A nanobody against an Alloscardovia thiamine-binding protein domain

The starting design was a nanobody that lay across a largely helical face of a thiamine-binding protein domain-containing protein from Alloscardovia. It used all three complementarity-determining regions (CDRs) and part of its framework. Every structure and binding effect described here was predicted by computation, not measured.

Target sequence: MNNCSIAIQVLPMKVSDYIPDIDRVIYYLQDRFPDAQVTPFETVIEGEYDECMDALRQCALIASEHGSDDIIVNAKIAYGQILTSEEKTSKFMK

Starting nanobody sequence: QVQLVESGGGLVQPGGSLRLSCAASGFTFSEAFFNWYRQVPGQGLEWVTSITIKGYTDYADSVKGRFTVSRDNPKSTVSLQMNSLKPEDTGVYYCMAWVYEGDYEKHWGQGTQVTVSS

Residues are numbered sequentially along each chain, not by an antibody scheme. CDR3 rested on target Pro20, Arg24 and Tyr27, while CDR2 reached from target Tyr28 to Glu65. Between them, binder Asn35, Tyr37, Trp47 and Trp98 gathered around target Asp31. Each mutant was made from the running best, initially this design, and compared with it.

The first mutant was p.Tyr104His, in CDR3. The tyrosine had hydrogen-bonded to target Arg24 and packed against both it and Tyr27. The replacement was predicted to be strongly unfavorable for binding. No reliable pose emerged, perhaps because the smaller, more polar ring covered this patch less well.

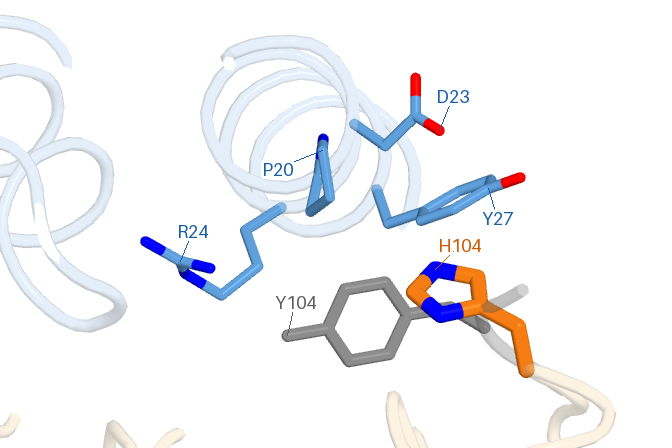
The p.Tyr104His replacement on the earlier pose near target Arg24 and Tyr27, with the old side chain gray, the new one orange and target residues blue. Dashes in these pictures mark polar contacts in a single prediction; the text counts only contacts that most of the models share.

In CDR1, p.Phe33Ile changed a ring that lay against target Arg24. Introduced into this binder, it was a large predicted setback. The complex could not be modelled with confidence. Isoleucine branches close to the backbone and may have lacked the shape to lie along the arginine.

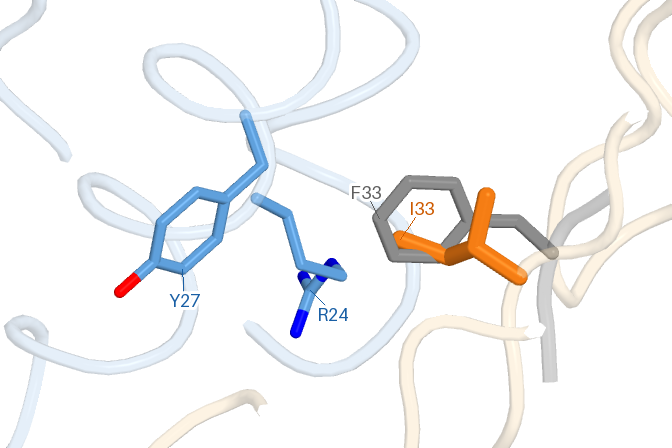
The p.Phe33Ile replacement beside target Arg24 and Tyr27.

Next came p.Asp58Asn + p.Tyr100Gly. In CDR2, Asp58 had formed a hydrogen bond with target Tyr28 and a salt bridge with Arg32, and packed on Gln58, but it lay near the like charge of target Asp54. In CDR3, Tyr100 had covered target Pro20. Against the running best, the mutant was predicted to bind far more weakly. Its placement was uncertain, and either replacement could have been responsible.

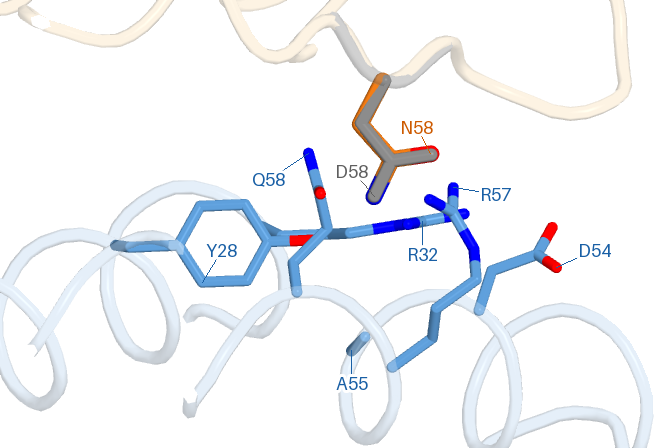
The p.Asp58Asn replacement on the earlier pose, among target Tyr28, Arg32, Asp54 and Gln58.

On its own, p.Asp58Gly removed that same side chain from between target Arg32 and Asp54. Predicted affinity rose, and the mutant became the running best. Gly58 only grazed target Gln58. Binder Tyr59 also lost its backbone hydrogen bond to target Arg32, and binder Lys64 its salt bridge to target Asp54. Relief of charge repulsion or crowding may have outweighed these losses.

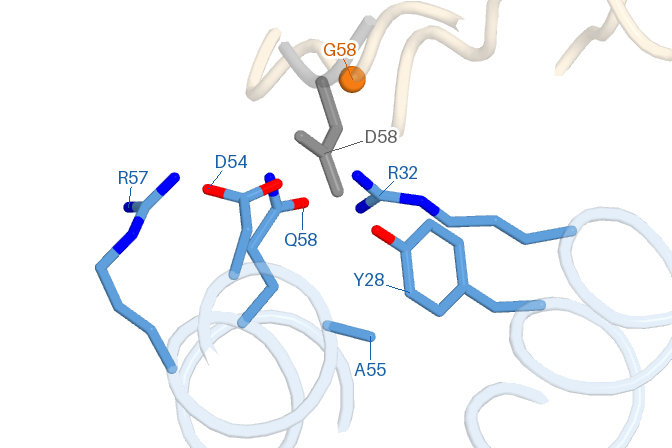
The p.Asp58Gly replacement among target Tyr28, Arg32, Asp54 and Gln58.

The replacement p.Thr52His altered a CDR2 residue that packed against target Ile62 and Glu65 and hydrogen-bonded to the latter. It was computed to be highly unfavorable for binding, leaving no dependable pose. Threonine offers a hydroxyl and a methyl group in little space, and a ring was probably too bulky.

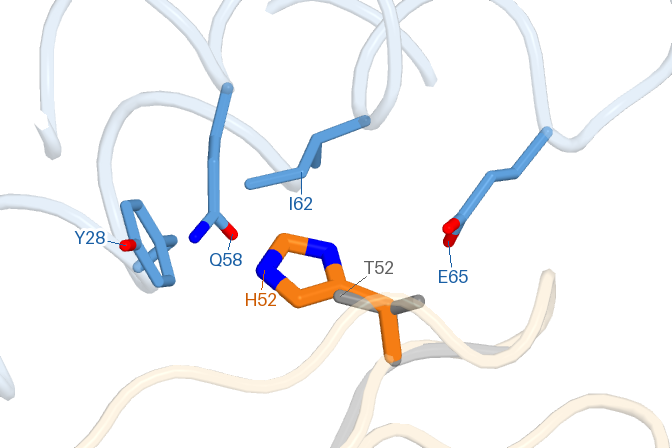
The p.Thr52His replacement on the earlier pose, near target Ile62 and Glu65.

In p.Thr52Gln + p.Lys54Pro + p.Tyr100His, two CDR2 residues touching target Glu65 changed along with the ring over target Pro20. Together they were a major setback for predicted binding. The model did not settle on an interface. Glutamine may have crowded its site, or proline distorted the loop.

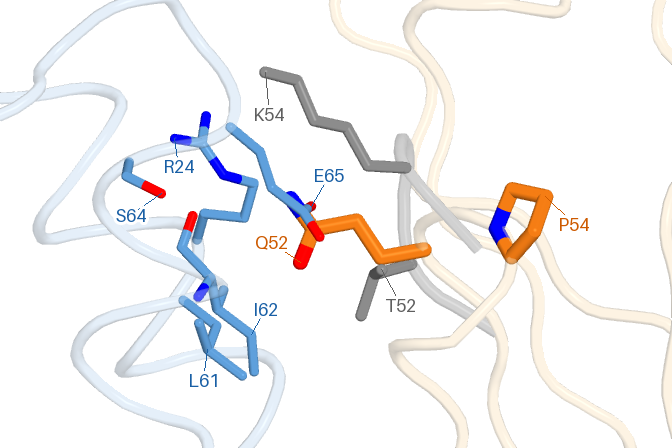
The p.Thr52Gln and p.Lys54Pro replacements on the earlier pose, near target Ile62 and Glu65.

The mutant p.Phe33Tyr + p.Thr52Lys + p.Tyr100Asn changed the residues against target Arg24, Glu65 and Pro20, respectively. It was expected to bind much more weakly than the running best, and had no convincing pose. Lysine complements glutamate in charge but may have been too long here, although its effect was not isolated.

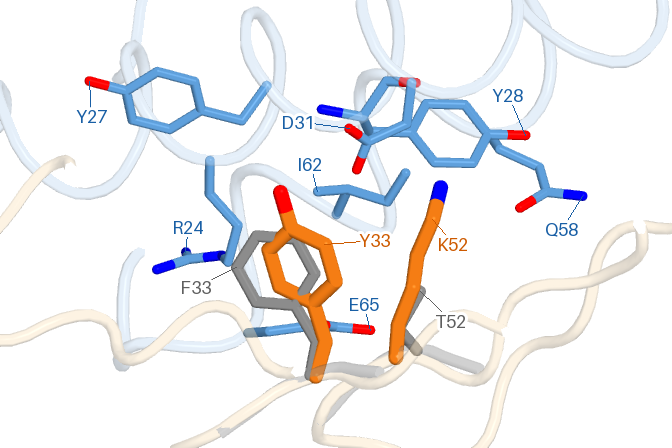
The p.Thr52Lys and p.Phe33Tyr replacements on the earlier pose, near target Arg24, Ile62 and Glu65.

With p.Asn35Lys + p.Tyr56Met, CDR1 gave up an amide hydrogen-bonded to target Asp31, and CDR2 a ring resting on target Leu61. Modelled affinity fell sharply, and the binding geometry became unclear. The crowded surroundings of target Asp31 may not have accommodated a long, charged side chain.

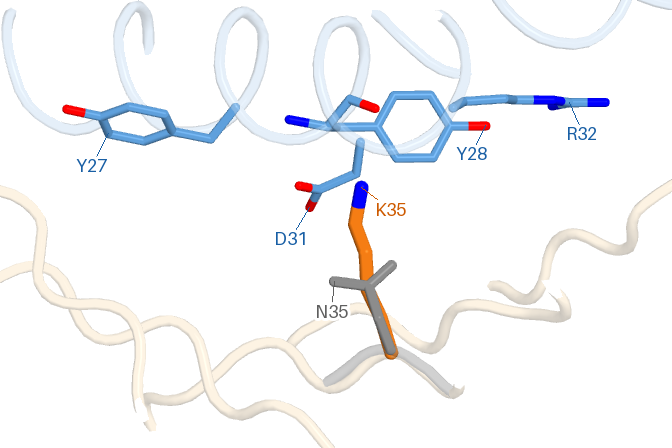
The p.Asn35Lys replacement on the earlier pose, near target Tyr28 and Asp31.

The pair p.Thr52Tyr + p.Gly58Ser enlarged the threonine against target Ile62 and Glu65 and the glycine skimming target Gln58. It was predicted to be very unfavorable for binding. No trustworthy pose resulted, again consistent with limited room at binder position 52, though the serine may have contributed.

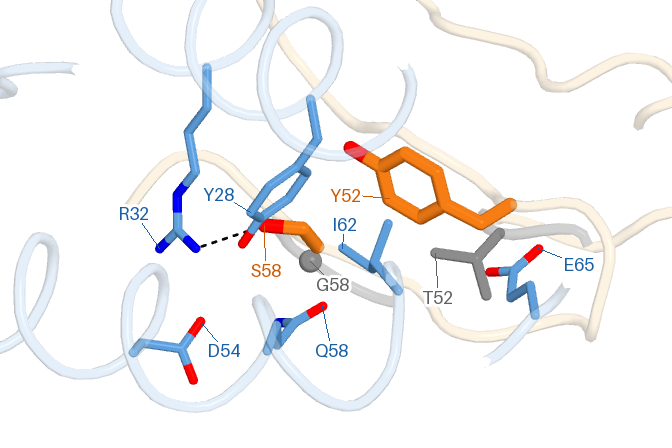
The p.Thr52Tyr and p.Gly58Ser replacements near target Gln58, Ile62 and Glu65.

Another mutant combined p.Ile53Val + p.Tyr100Phe + p.Tyr104Ser. In CDR2, Ile53 had packed on target Glu65 and bonded to it through the backbone. Both tyrosines had touched target Pro20, with Tyr104 also engaging Arg24 and Tyr27. The combination was a severe computed setback, with no well-defined complex. Loss of the Tyr104 ring, the most drastic change, was a plausible cause.

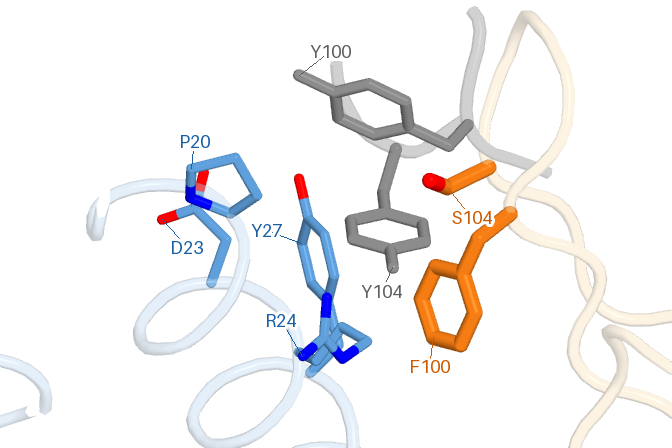
The p.Tyr104Ser and p.Tyr100Phe replacements near target Pro20, Arg24 and Tyr27.

The single replacement p.Lys54Gln neutralized a side chain packed against target Glu65. The mutant was predicted to bind more weakly than the running best. Gln54 nevertheless kept the packing and added hydrogen bonds with that glutamate, while binder Phe33 reached target Tyr27 and binder Ile53 reached target His66. These gains did not explain the result; the lost positive charge may have mattered more.

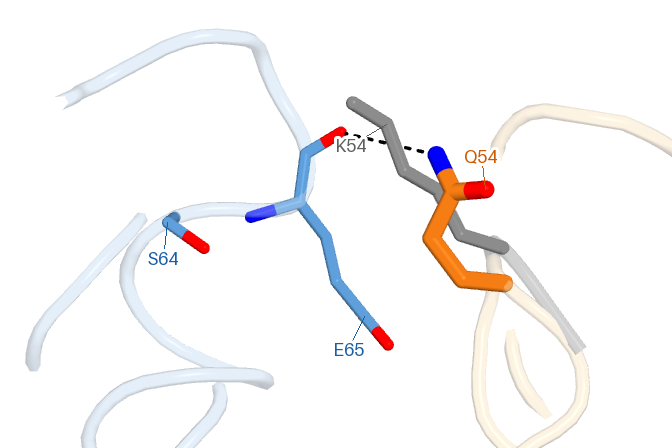
The p.Lys54Gln replacement beside target Ser64 and Glu65.

In p.Ile53Pro + p.Lys54Arg + p.Tyr56Gly, both neighbors on target Glu65 changed, as did the ring on target Leu61. Predicted affinity dropped steeply, and the nanobody could not be placed reliably. Proline has no backbone amide hydrogen to donate, and glycine no side chain to pack, so either could have undermined CDR2.

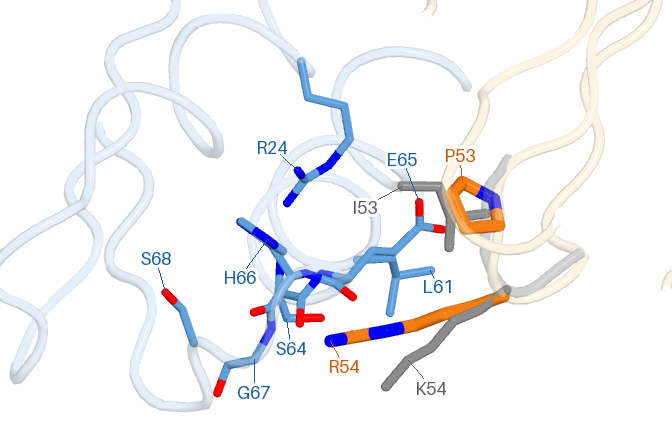
The p.Lys54Arg and p.Ile53Pro replacements on the earlier pose, near target Glu65 and His66.

The pair p.Phe33Gly + p.Tyr56Phe removed the ring against target Arg24 and the hydroxyl of the tyrosine on target Leu61. It was modelled as strongly unfavorable for binding, and the pose was left in doubt. A gap beside the arginine seemed likelier to blame than the missing hydroxyl.

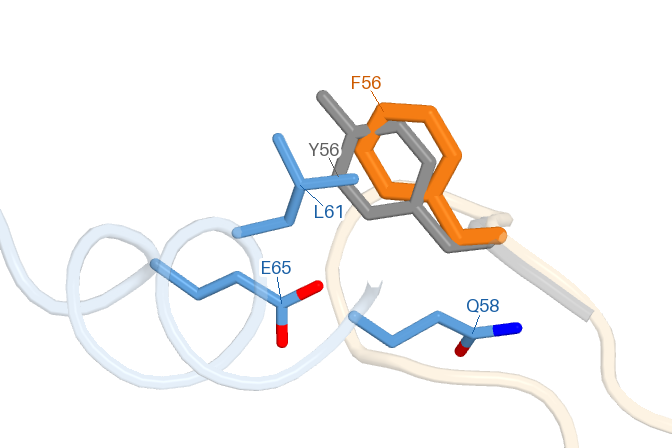
The p.Tyr56Phe replacement on the earlier pose, near target Leu61 and Glu65.

The pair p.Phe33Met + p.Ile53Leu changed the hydrophobic residues against target Arg24 and Glu65. Introduced into this binder, it was a large predicted improvement and became the running best. Met33 packed on target Arg24, Tyr27 and Tyr28. Leu53 kept its backbone bond to target Glu65 and also touched Arg24 and His66. Binder Lys64 gained a salt bridge to target Glu51, while binder Tyr37 lost its bond to the target Asp31 backbone. The new side chains probably fitted the helical surface better, though neither could be credited alone.

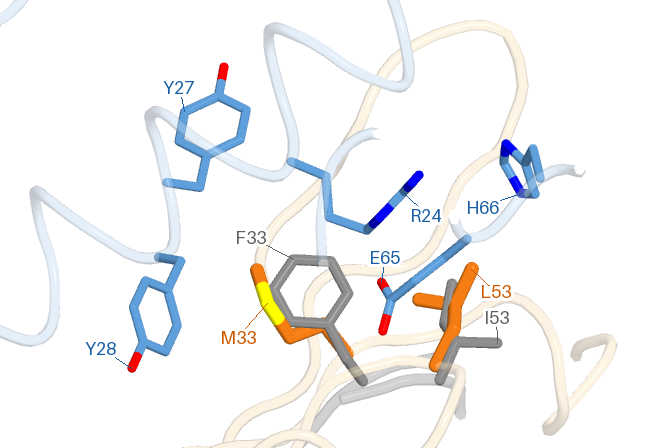
The p.Ile53Leu and p.Phe33Met replacements among target Arg24, Tyr27, Tyr28, Glu65 and His66.

Then came p.Glu31Pro + p.Gly58Asp + p.Tyr100Arg. In CDR1, Glu31 had brushed target His66; Gly58 had made marginal contact with target Tyr28 and Arg32, and Tyr100 still covered target Pro20. The mutant was predicted to bind far more weakly than the running best, with no credible pose. Restoring the aspartate may have revived an earlier conflict, but the other replacements could also have hurt.

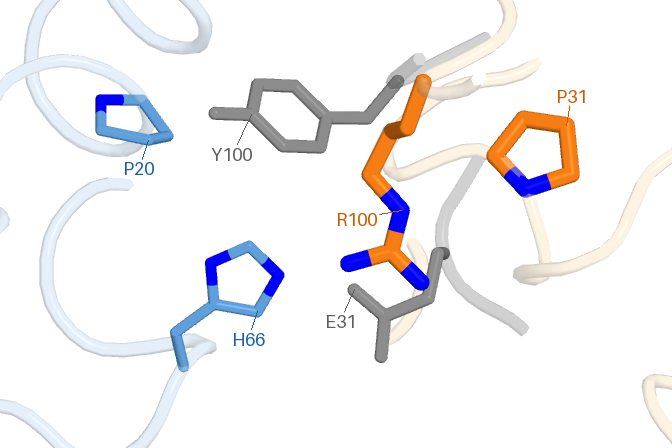
The p.Tyr100Arg and p.Glu31Pro replacements on the earlier pose, near target Pro20 and His66.

In p.Glu31Ser + p.Trp98Ile, the glutamate near target His66 changed together with a CDR3 tryptophan that packed on target Tyr27 and hydrogen-bonded to Asp31. Computed affinity fell greatly, and no clear interface remained. Isoleucine supplies neither a broad ring nor a hydrogen-bond donor in its side chain, which may explain the loss.

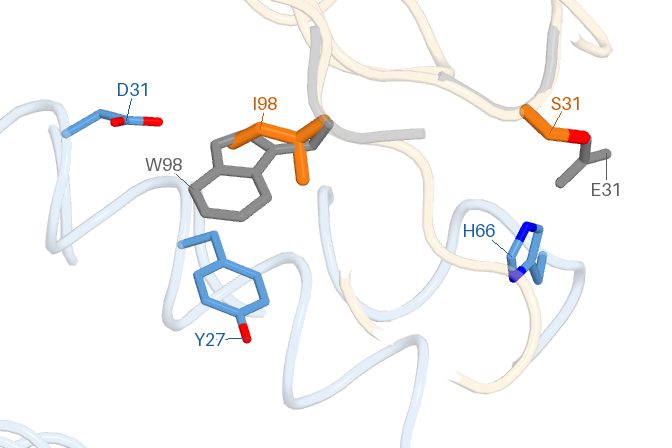
The p.Trp98Ile and p.Glu31Ser replacements on the earlier pose, near target Tyr27, Asp31 and His66.

The combination p.Glu31Arg + p.Tyr56Arg + p.Tyr59Met replaced the glutamate brushing target His66, the tyrosine now packed on target Leu61 and Glu65, and a CDR2 tyrosine just touching target Glu51. It was predicted to be favorable for binding and was carried forward. Arg31 hydrogen-bonded to and packed on target His66. Arg56 still lay on target Leu61, though near the like charge of Arg57, and Met59 remained peripheral. The new histidine contact, or added positive charge facing an acidic target, may have helped.

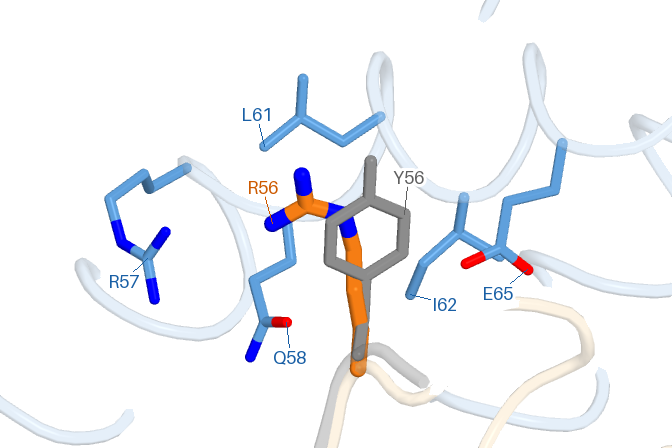
The p.Tyr56Arg replacement near target Arg57, Leu61 and Glu65.

The mutant p.Arg31Gln + p.Met33Trp + p.Trp98Met changed the arginine on target His66, the methionine on target Arg24, and the tryptophan engaging target Tyr27 and Asp31. It was a large setback for predicted binding. Gln31 kept a hydrogen bond to target His66, Trp33 packed on target Arg24 and Tyr27, and Met98 touched that tyrosine. However, neither Met98 nor binder Asn35 bonded to target Asp31. A new bond from binder Ser50 to this aspartate apparently did not compensate.

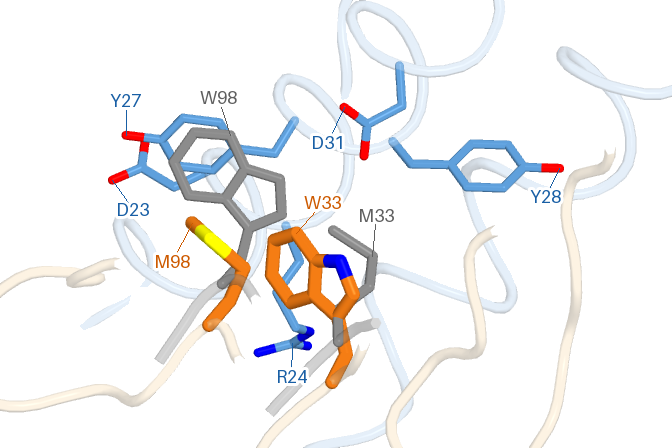
The p.Met33Trp and p.Trp98Met replacements near target Arg24, Tyr27 and Asp31.

In p.Leu53Ser + p.Thr57Ile + p.Tyr104Asn, the leucine had spanned target Arg24 and Glu65, the CDR2 threonine had made backbone hydrogen bonds to target Tyr28 and Gln58, and the tyrosine had covered target Pro20, Arg24 and Tyr27. The mutant was expected to bind far more weakly than the running best. Its pose was unresolved, plausibly because small polar residues replaced packing side chains in separate loops.

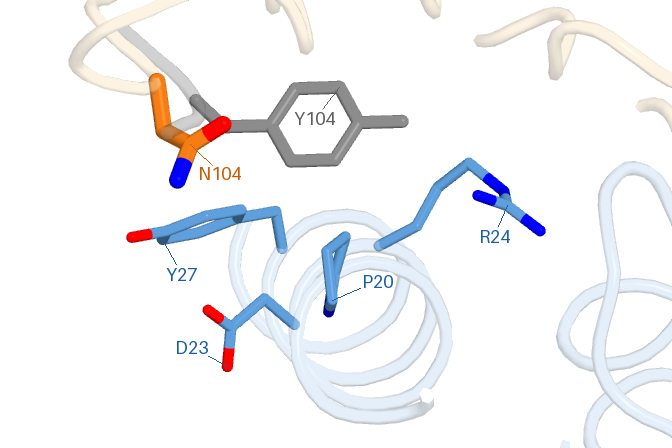
The p.Tyr104Asn replacement on the earlier pose, near target Pro20, Arg24 and Tyr27.

The best design overall therefore carried p.Glu31Arg + p.Phe33Met + p.Ile53Leu + p.Tyr56Arg + p.Asp58Gly + p.Tyr59Met. It had a confidently modelled interface and was predicted to bind far better than the starting nanobody.

Final nanobody sequence: QVQLVESGGGLVQPGGSLRLSCAASGFTFSRAMFNWYRQVPGQGLEWVTSITLKGRTGMADSVKGRFTVSRDNPKSTVSLQMNSLKPEDTGVYYCMAWVYEGDYEKHWGQGTQVTVSS

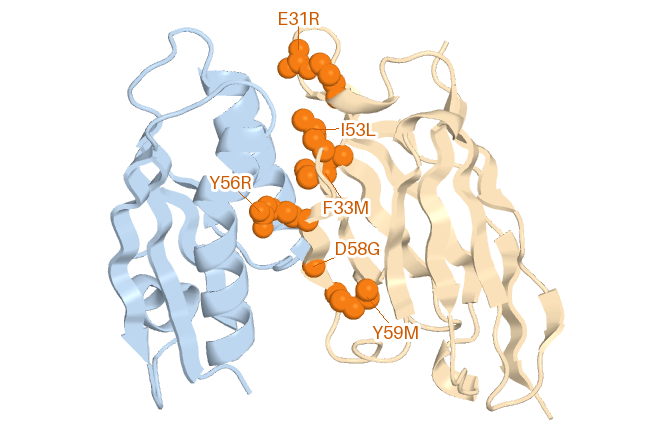
The final complex, with the target pale blue, the binder pale orange and side chains that differ from the start as orange spheres.

The predictions favored broad packing over target Pro20, Arg24 and Tyr27, supplied by binder Tyr100, Tyr104 and Trp98, and hydrogen-bond donors around target Asp31, supplied by binder Asn35, Tyr37 and Trp98. Toward target Glu65, they favored a compact threonine at binder position 52, an intact backbone bond at 53 and lysine over glutamine at 54. Glycine was preferred to aspartate at binder position 58. Methionine at 33 with leucine at 53 was favored as a pair, and arginines at 31 and 56 with methionine at 59 as a set.

The clearest things to avoid, each tested singly, were histidine at binder position 52 or 104 and isoleucine at 33. Larger residues at 52 and any replacement of Trp98 or Tyr100 also fared poorly, though apart from that histidine these were seen only in combinations. On this target, the predictions seemed to reward fit and charge balance more than additional hydrogen bonds.